# Fitting a minibinder to a bacterial histidine kinase

The binder covered a mostly helical surface of a bacterial histidine kinase, where leucine and isoleucine side chains lay between charged residues and a loop bearing a phenylalanine. The binder had 70 residues and met this surface mainly with two helices.

Target: MKRDTVNLSGIAASILNDLKQLQPQRSVATHIALDISANGDPNLLRIALENLLRNAWKFTAKHAAPTIEFGTLHEGDKPVYFVSDNGAGFDMTYAGKLFGAFQRMHKPQEFEGTGIGLAIVHRIIQRHGGRIWAEAEPERGATFFFTLT

Starting binder: MIYFRISSLFLARRVFRNLRRQFRRFRRRGNRSGVDLIEDLAEDFLANVRAVHGEREYRRYRRRYRRLRR

Modelled complex:
């Protein structure tokens, strides 16, 4: 894995612009914090952000005023990156299954989402030595947090 | 590391279908890092199929996976 300085804000903006061009009839408020960069593999980090932002785009499709945000916070001295949306959300009792594509499902139709996208994100984050987790509530949206160290 | 458990052949079929789709997508785009990532996940998938569903199912998916990589 090659590590470079990666412009995460630029990657996020590019991905959201592509999604807007594919569905120009959707009016989604996007907020991308400026100048977020990280040390990591630029190809893998683009794949991770693609999966997270595509999920946010998909799960806000029925919201009357959809919003998507990419930003950063700090837990002590470590940056924590996040993708947040105000879409459909999910019950946190399913949080343990979000990143394991191969886990048993109660009802396949209810959990079949986009397939293995979050498992891909989880593996990318692990290769960077980081963590990924989520906070969500049904009908109030979801936020996916990750670190890269 | 992600812990994988494939509890049914229905789930195995869906997981392989998605792995195949992502593999083809990354290969088409020339994304070598993406292809490497999917190959890593596919090896975990095969190991889980072997452990849970046995040698016959493992060899069936291994053949499909080898054809995909060519």
């Amino acid at each position: 894995m090659k590590r470079d300085t990666v412009n995460l804000s630029g990657i996020a903006a590019s991905i959201l612009n592509d999604l807007k061009q594919l569905q120009p009839q959707r009016s989604v408020a996007t907020h991308i914090a400026l100048d977020i960069s990280a040390n990591g593999d630029p190809n893998l980090l683009r794949i991770a952000l693609e999966n997270l932002l595509r999920n946010a785009w998909k799960f806000t499709a029925k919201h009357a005023a959809p919003t998507i945000e990419f930003g950063t916070l700090h837990e002590g001295d470590k940056p924590v990156y996040f993708v947040s949306d105000n879409g459909a959300g999910f019950d946190m009792t399913y949080a343990g299954k979000l990143f394991g594509a191969f886990q048993r499902m109660h009802k396949p139709q209810e959990f079949e989402g986009t397939g293995i996208g979050l498992a891909i994100v989880h593996r990318i984050i692990q290769r960077h030595g980081g963590r990924i987790w989520a906070e969500a509530e049904p009908e109030r949206g979801a936020t996916f947090f990750f670190t890269l160290t | 590391m992600i812990y994988f458990r494939i509890s049914s052949l229905f789930l195995a079929r869906r997981v392989f279908r998605n792995l195949r789709r992502q593999f083809r997508r990354f290969r088409r785009r020339g994304n070598r890092s993406g292809v490497d990532l999917i190959e890593d996940l596919a090896e975990d998938f095969l190991a889980n199929v072997r452990a849970v569903h046995g040698e016959r199912e493992y060899r069936r998916y291994r053949r499909r996976y080898r054809r995909l990589r060519r």

All structures, and all verdicts on whether binding rose, fell or held, were computed rather than measured. Each variant carried swaps in the binder and was compared with the working design, the best one so far.

## 1. L11Y and N18S

In the first helix, Leu11 grazed the target's Phe102, Gln103 and Arg104, and Asn18 rested on its Ile116. The model said the swaps strengthened the interface, and both were kept. Ser18 still met Ile116, while Tyr11 found no steady partner and the binder's Ile6 left Phe102, so the contacts did not explain the gain.

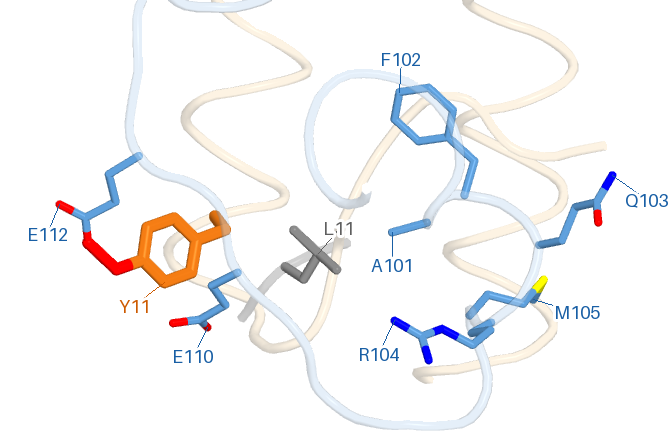
L11Y near the target's Phe102, Gln103 and Arg104, with the old side chain gray, the new one orange and target residues blue. Dashes in these pictures mark polar contacts in a single prediction; the text counts only contacts that most of the models share.

## 2. L19Y and F26Y

Leu19 and Phe26, also in the first helix, lay against the target's Ile116 and Ile47, respectively. Predicted binding was worse than the working design's. Both tyrosines kept those partners, and the binder's Arg29 gained a salt bridge to the target's Glu50. Added bulk or hydroxyl groups may have suited these greasy sites poorly.

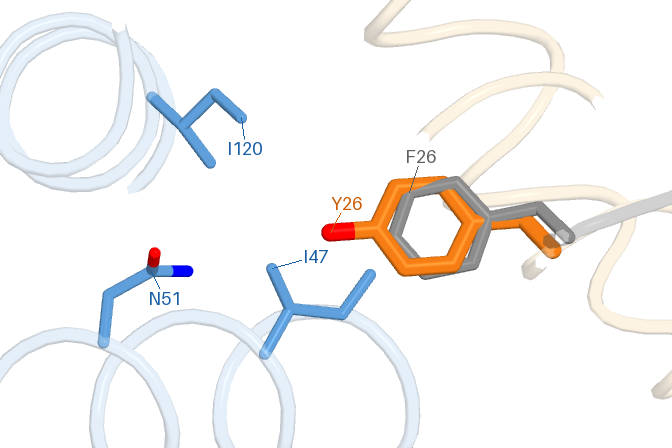
F26Y with the target's Ile47, Asn51 and Ile120.

## 3. V15A and N48M

Val15 brushed the target's Ile116, and Asn48, in the second helix, brushed its Met105. The pair amounted to a predicted downgrade. Ala15 met the target's Phe102, but Met48 held nothing steadily. The binder shifted and its Gln22 lost the target's Ile120, a possible source of the cost.

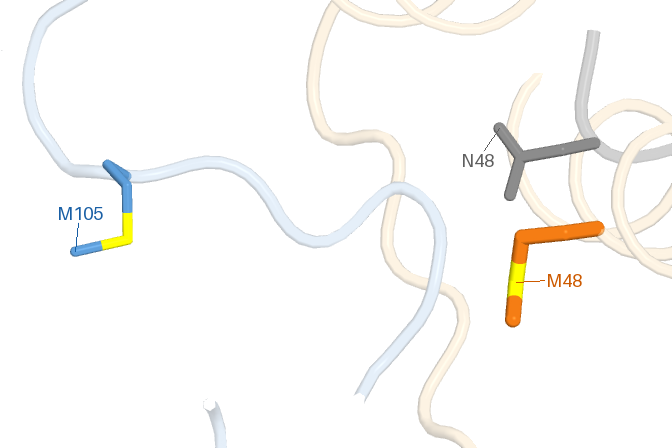
N48M with the target's Met105.

## 4. R25K and F26H

Arg25 formed a salt bridge with the target's Glu50, and Phe26 leaned on its Ile47. Predicted affinity was similar, and the working design stayed. Lys25 lost the bridge and sat near the target's like-charged Arg54, while His26 kept Ile47. The bridge seemed dispensable, although a new contact between the binder's Asn31 and the target's Asn43 may have compensated.

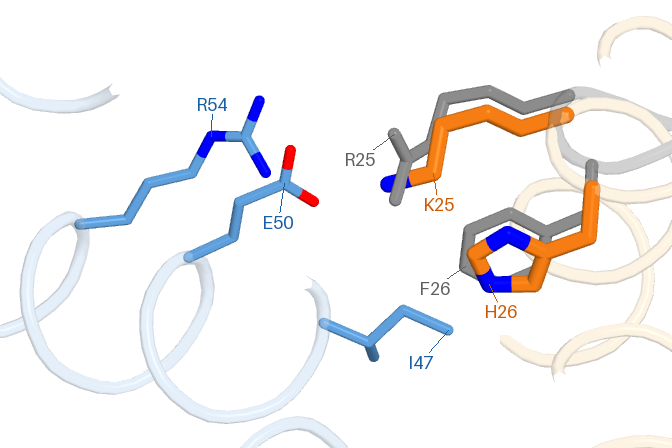
R25K and F26H with the target's Ile47, Glu50 and Arg54.

## 5. Q22E and G34M

Gln22 touched the target's Ile120, while Gly34, in the second helix, hardly reached its Ile47. The model reported a stronger interface, and both swaps were carried forward. Met34 lay across the target's Leu44 and Ile47, Glu22 met its Ile116, and the binder's Asn31 hydrogen-bonded to its Asn43. Methionine plausibly covered hydrophobic surface that glycine had left bare, though neither swap was tried alone.

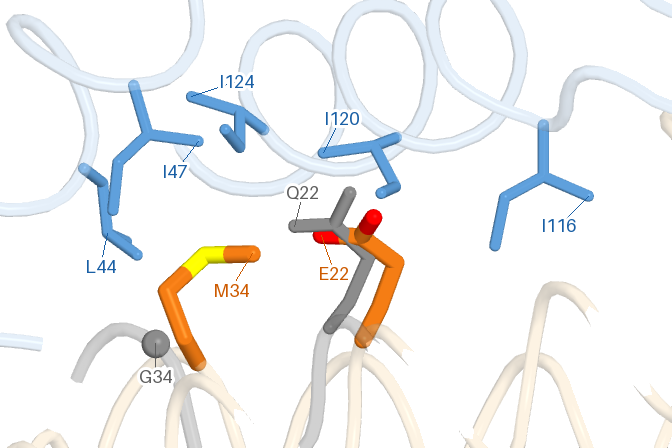
G34M and Q22E with the target's Leu44, Ile47, Ile116, Ile120 and Ile124.

## 6. L37I

Leu37, in the second helix, nestled against the target's Ile120, Arg123, Ile124 and Arg127. Computed binding improved, and Ile37 joined the working design. It kept all those partners except Ile120. The gain therefore probably came from shape, since isoleucine is about the same size but branches closer to the backbone.

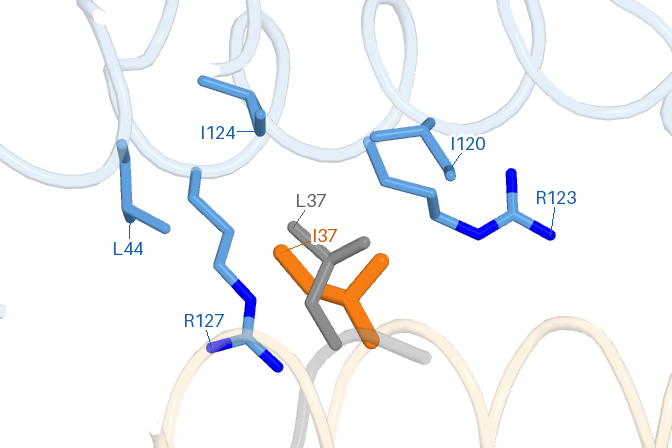
L37I with the target's Ile120, Arg123, Ile124 and Arg127.

## 7. I37Y

Ile37 sat against the target's Arg123, Ile124 and Arg127. This swap was a severe predicted downgrade. The model could not place the binder reliably, leaving no new contacts to read. Tyrosine's ring was probably too large for the site.

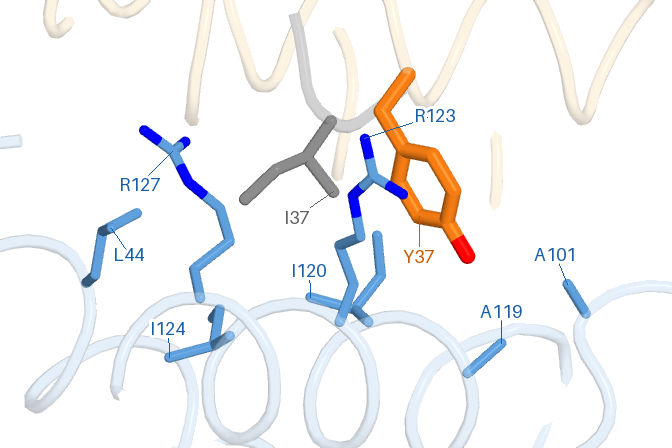
I37Y with the target's Arg123, Ile124 and Arg127.

## 8. F4V and I37L

Phe4, in the N-terminal loop, had no lasting target contact, and Ile37 touched the target's Arg123, Ile124 and Arg127. Predicted affinity was lower. Val4 was likewise unengaged, and Leu37 regained the target's Ile120. The result matched the earlier preference for isoleucine, though F4V may have contributed.

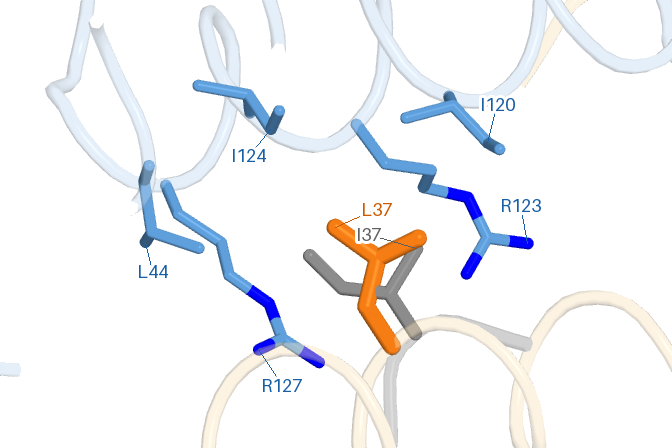
I37L with the target's Ile120, Arg123, Ile124 and Arg127.

## 9. D36E and I37Y

Asp36 skimmed the target's Arg127, while Ile37 rested on that arginine, Arg123 and Ile124. The model said the interface weakened sharply. Again no trustworthy placement emerged. Tyr37 had done this alone, so little could be learned about Glu36.

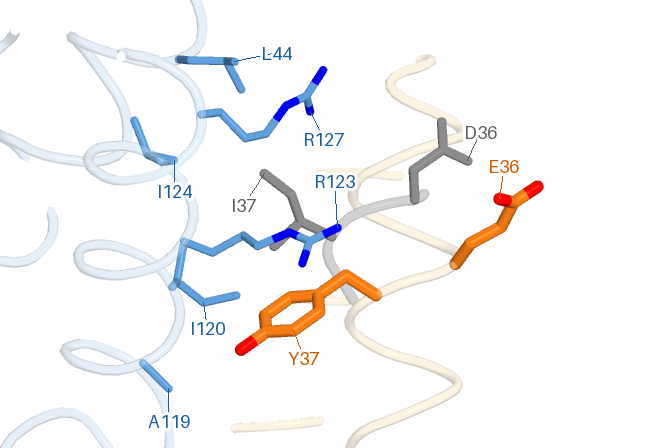
I37Y and D36E with the target's Arg123, Ile124 and Arg127.

## 10. L41E

The binder's Leu41, in the second helix, pressed on the target's Ala119, Ile120 and Arg123. Computed binding fell far below the working design's. Glu41 formed a salt bridge with Arg123 but lost Ile120, and the binder moved. The ion pair apparently could not repay the cost of putting charge on a hydrophobic patch.

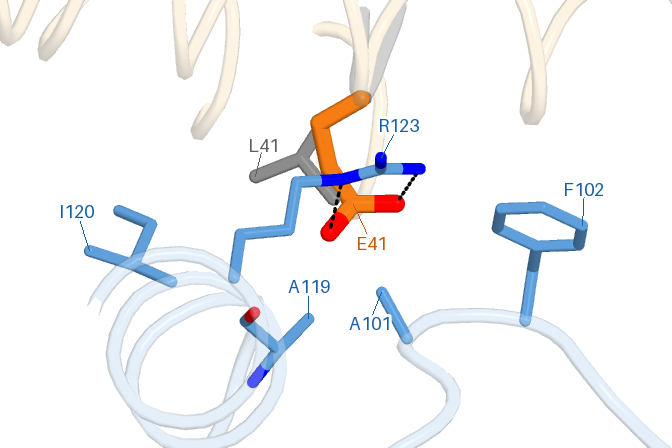
L41E with the target's Ala119, Ile120 and Arg123.

## 11. M34K and D44Q

Met34 covered the target's Leu44, Ile47, Ile120 and Ile124, while the binder's Asp44 touched the target's Phe102 and formed a salt bridge with its Arg123. The swaps were a large predicted downgrade. As the binder shifted, Lys34 paired with the target's Asp41 and kept Leu44 but lost the isoleucines. Gln44 only grazed its former partners. Lost hydrophobic cover and the broken Arg123 bridge were both plausible causes.

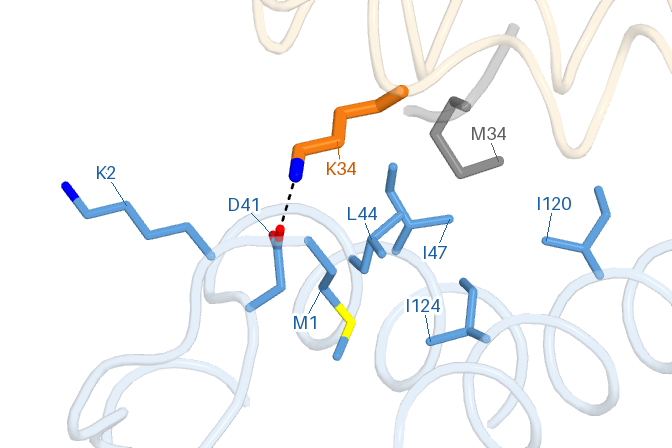
M34K with the target's Asp41, Leu44, Ile47, Ile120 and Ile124.

## 12. S18A and F45I

Ser18 lay on the target's Ile116, and Phe45, in the second helix, on its Phe102. Affinity was predicted to drop. Ala18 kept Ile116, but Ile45 had no steady partner and the binder changed position. Losing the aromatic ring may have mattered, though the swaps were not separated.

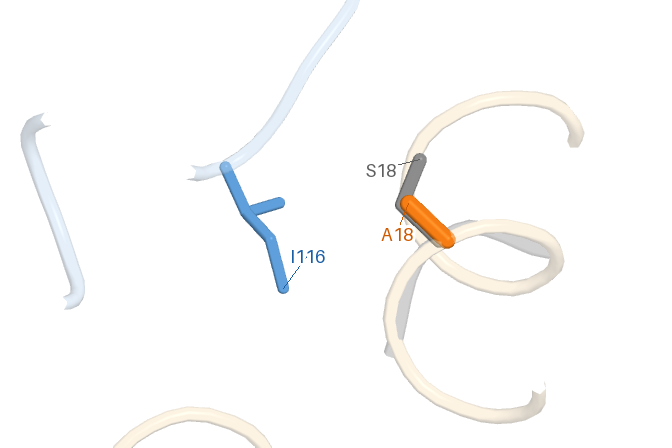
S18A with the target's Ile116, the old binder laid onto the new pose.

## 13. R5D and V15T

Arg5, in the N-terminal loop, had no regular partner, and Val15 now rested on the target's Phe102. The model favored the new interface, and both swaps were adopted. Asp5 lightly touched the target's Phe102 and Gln103, and Thr15 its Ile116.

Elsewhere, the binder's Ile2, Phe4 and Ser33 gained contacts with the target's Arg123, Ala119 and Asn43, respectively. These perhaps outweighed two losses: the binder's Leu41 left Arg123, and its Phe45 left Phe102.

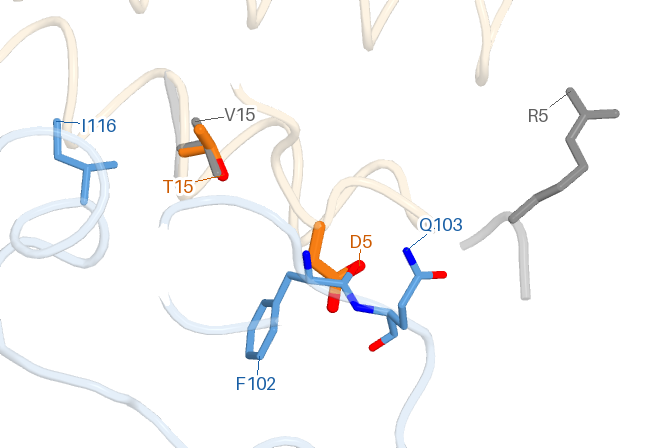
R5D and V15T with the target's Phe102, Gln103 and Ile116, the old binder laid onto the new pose.

## 14. L19Q

Leu19 sat on the target's Ile116. Against the working design, computed binding was worse. Gln19 still reached Ile116, but the binder's Ser33 lost its hydrogen bond to the target's Asn43. As the tyrosine variant had hinted, this site probably preferred a wholly nonpolar side chain.

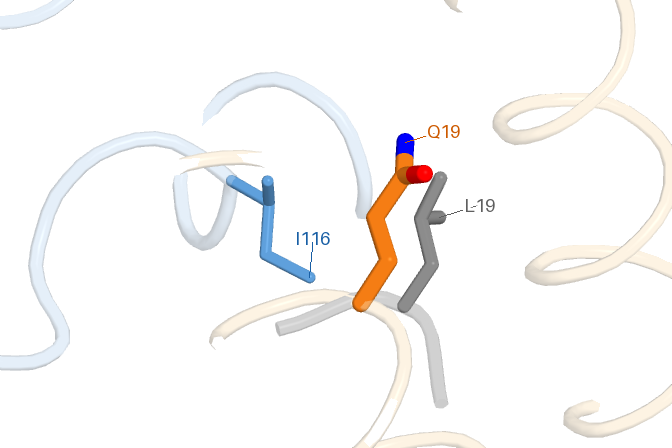
L19Q with the target's Ile116.

## 15. I37L and D40E

Ile37 touched the target's Arg123, Ile124 and Arg127, while Asp40 leaned on Arg123 and formed a salt bridge with Arg127. The pair was a predicted downgrade. Leu37 added the target's Ile120 and Glu40 bridged both arginines, but the binder's Phe4 and Ser33 lost contacts. Leucine again seemed the poorer fit, with the part played by Glu40 unresolved.

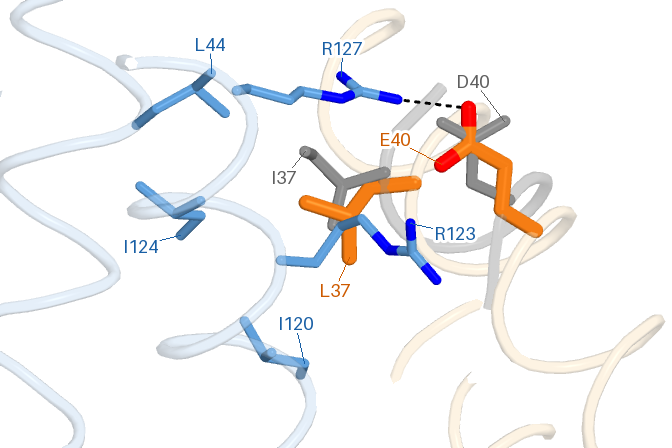
I37L and D40E with the target's Ile120, Arg123, Ile124 and Arg127.

## 16. I2V and D36S

Ile2 rested on the target's Ala119, His122 and Arg123, and Asp36 just reached its Arg127. Predicted affinity was about the same, so neither swap was kept. Val2 moved to the target's Gly100, Ser36 hydrogen-bonded to Arg127, and the binder's Asp40 gained a salt bridge to Arg123. Gains and losses may have balanced.

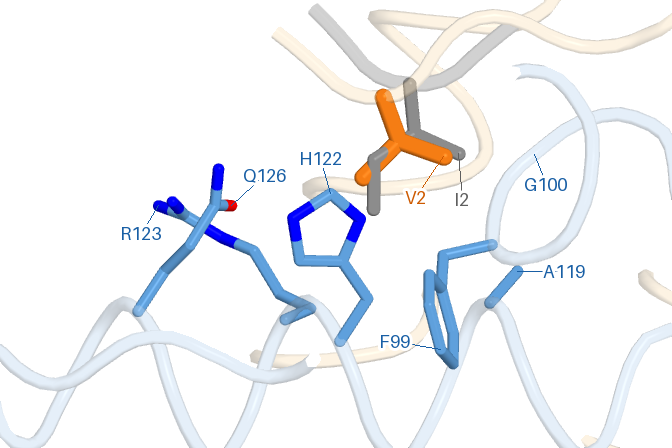
I2V with the target's Gly100, Ala119, His122 and Arg123.

## What this target wants from a binder

Variant 13 was the best overall, carrying R5D, L11Y, V15T, N18S, Q22E, G34M and L37I. It had a confidently modelled interface and was predicted to bind far better than the starting design.

Final binder: MIYFDISSLFYARRTFRSLRREFRRFRRRGNRSMVDIIEDLAEDFLANVRAVHGEREYRRYRRRYRRLRR

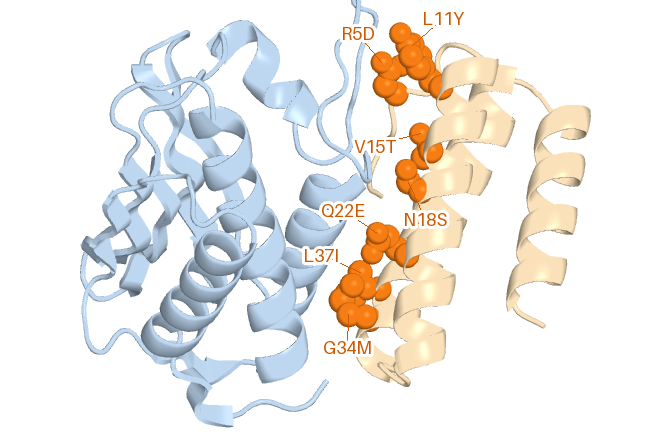
The final complex, with the target pale blue, the binder pale orange and side chains that differ from the start as orange spheres.

The predictions favored nonpolar side chains over the target's hydrophobic patch: Leu19 on Ile116, Met34 on Leu44 and Ile47, Ile37 on Ile124, and Leu41 on Ala119 and Ile120. Single swaps supported the choices at binder positions 19, 37 and 41, whereas the evidence for 34 came from pairs.

At the rim, the best model paired the binder's Asp40 and Asp44 with the target's Arg127 and Arg123, and its Asn31 and Ser33 hydrogen-bonded to the target's Asn43. Binder positions 2, 25, 26 and 36 tolerated the paired swaps in variants 4 and 16.

The predictions argued against tyrosine at binder position 37, glutamine at 19, and charge at 41 and probably 34, even when that charge made a new salt bridge.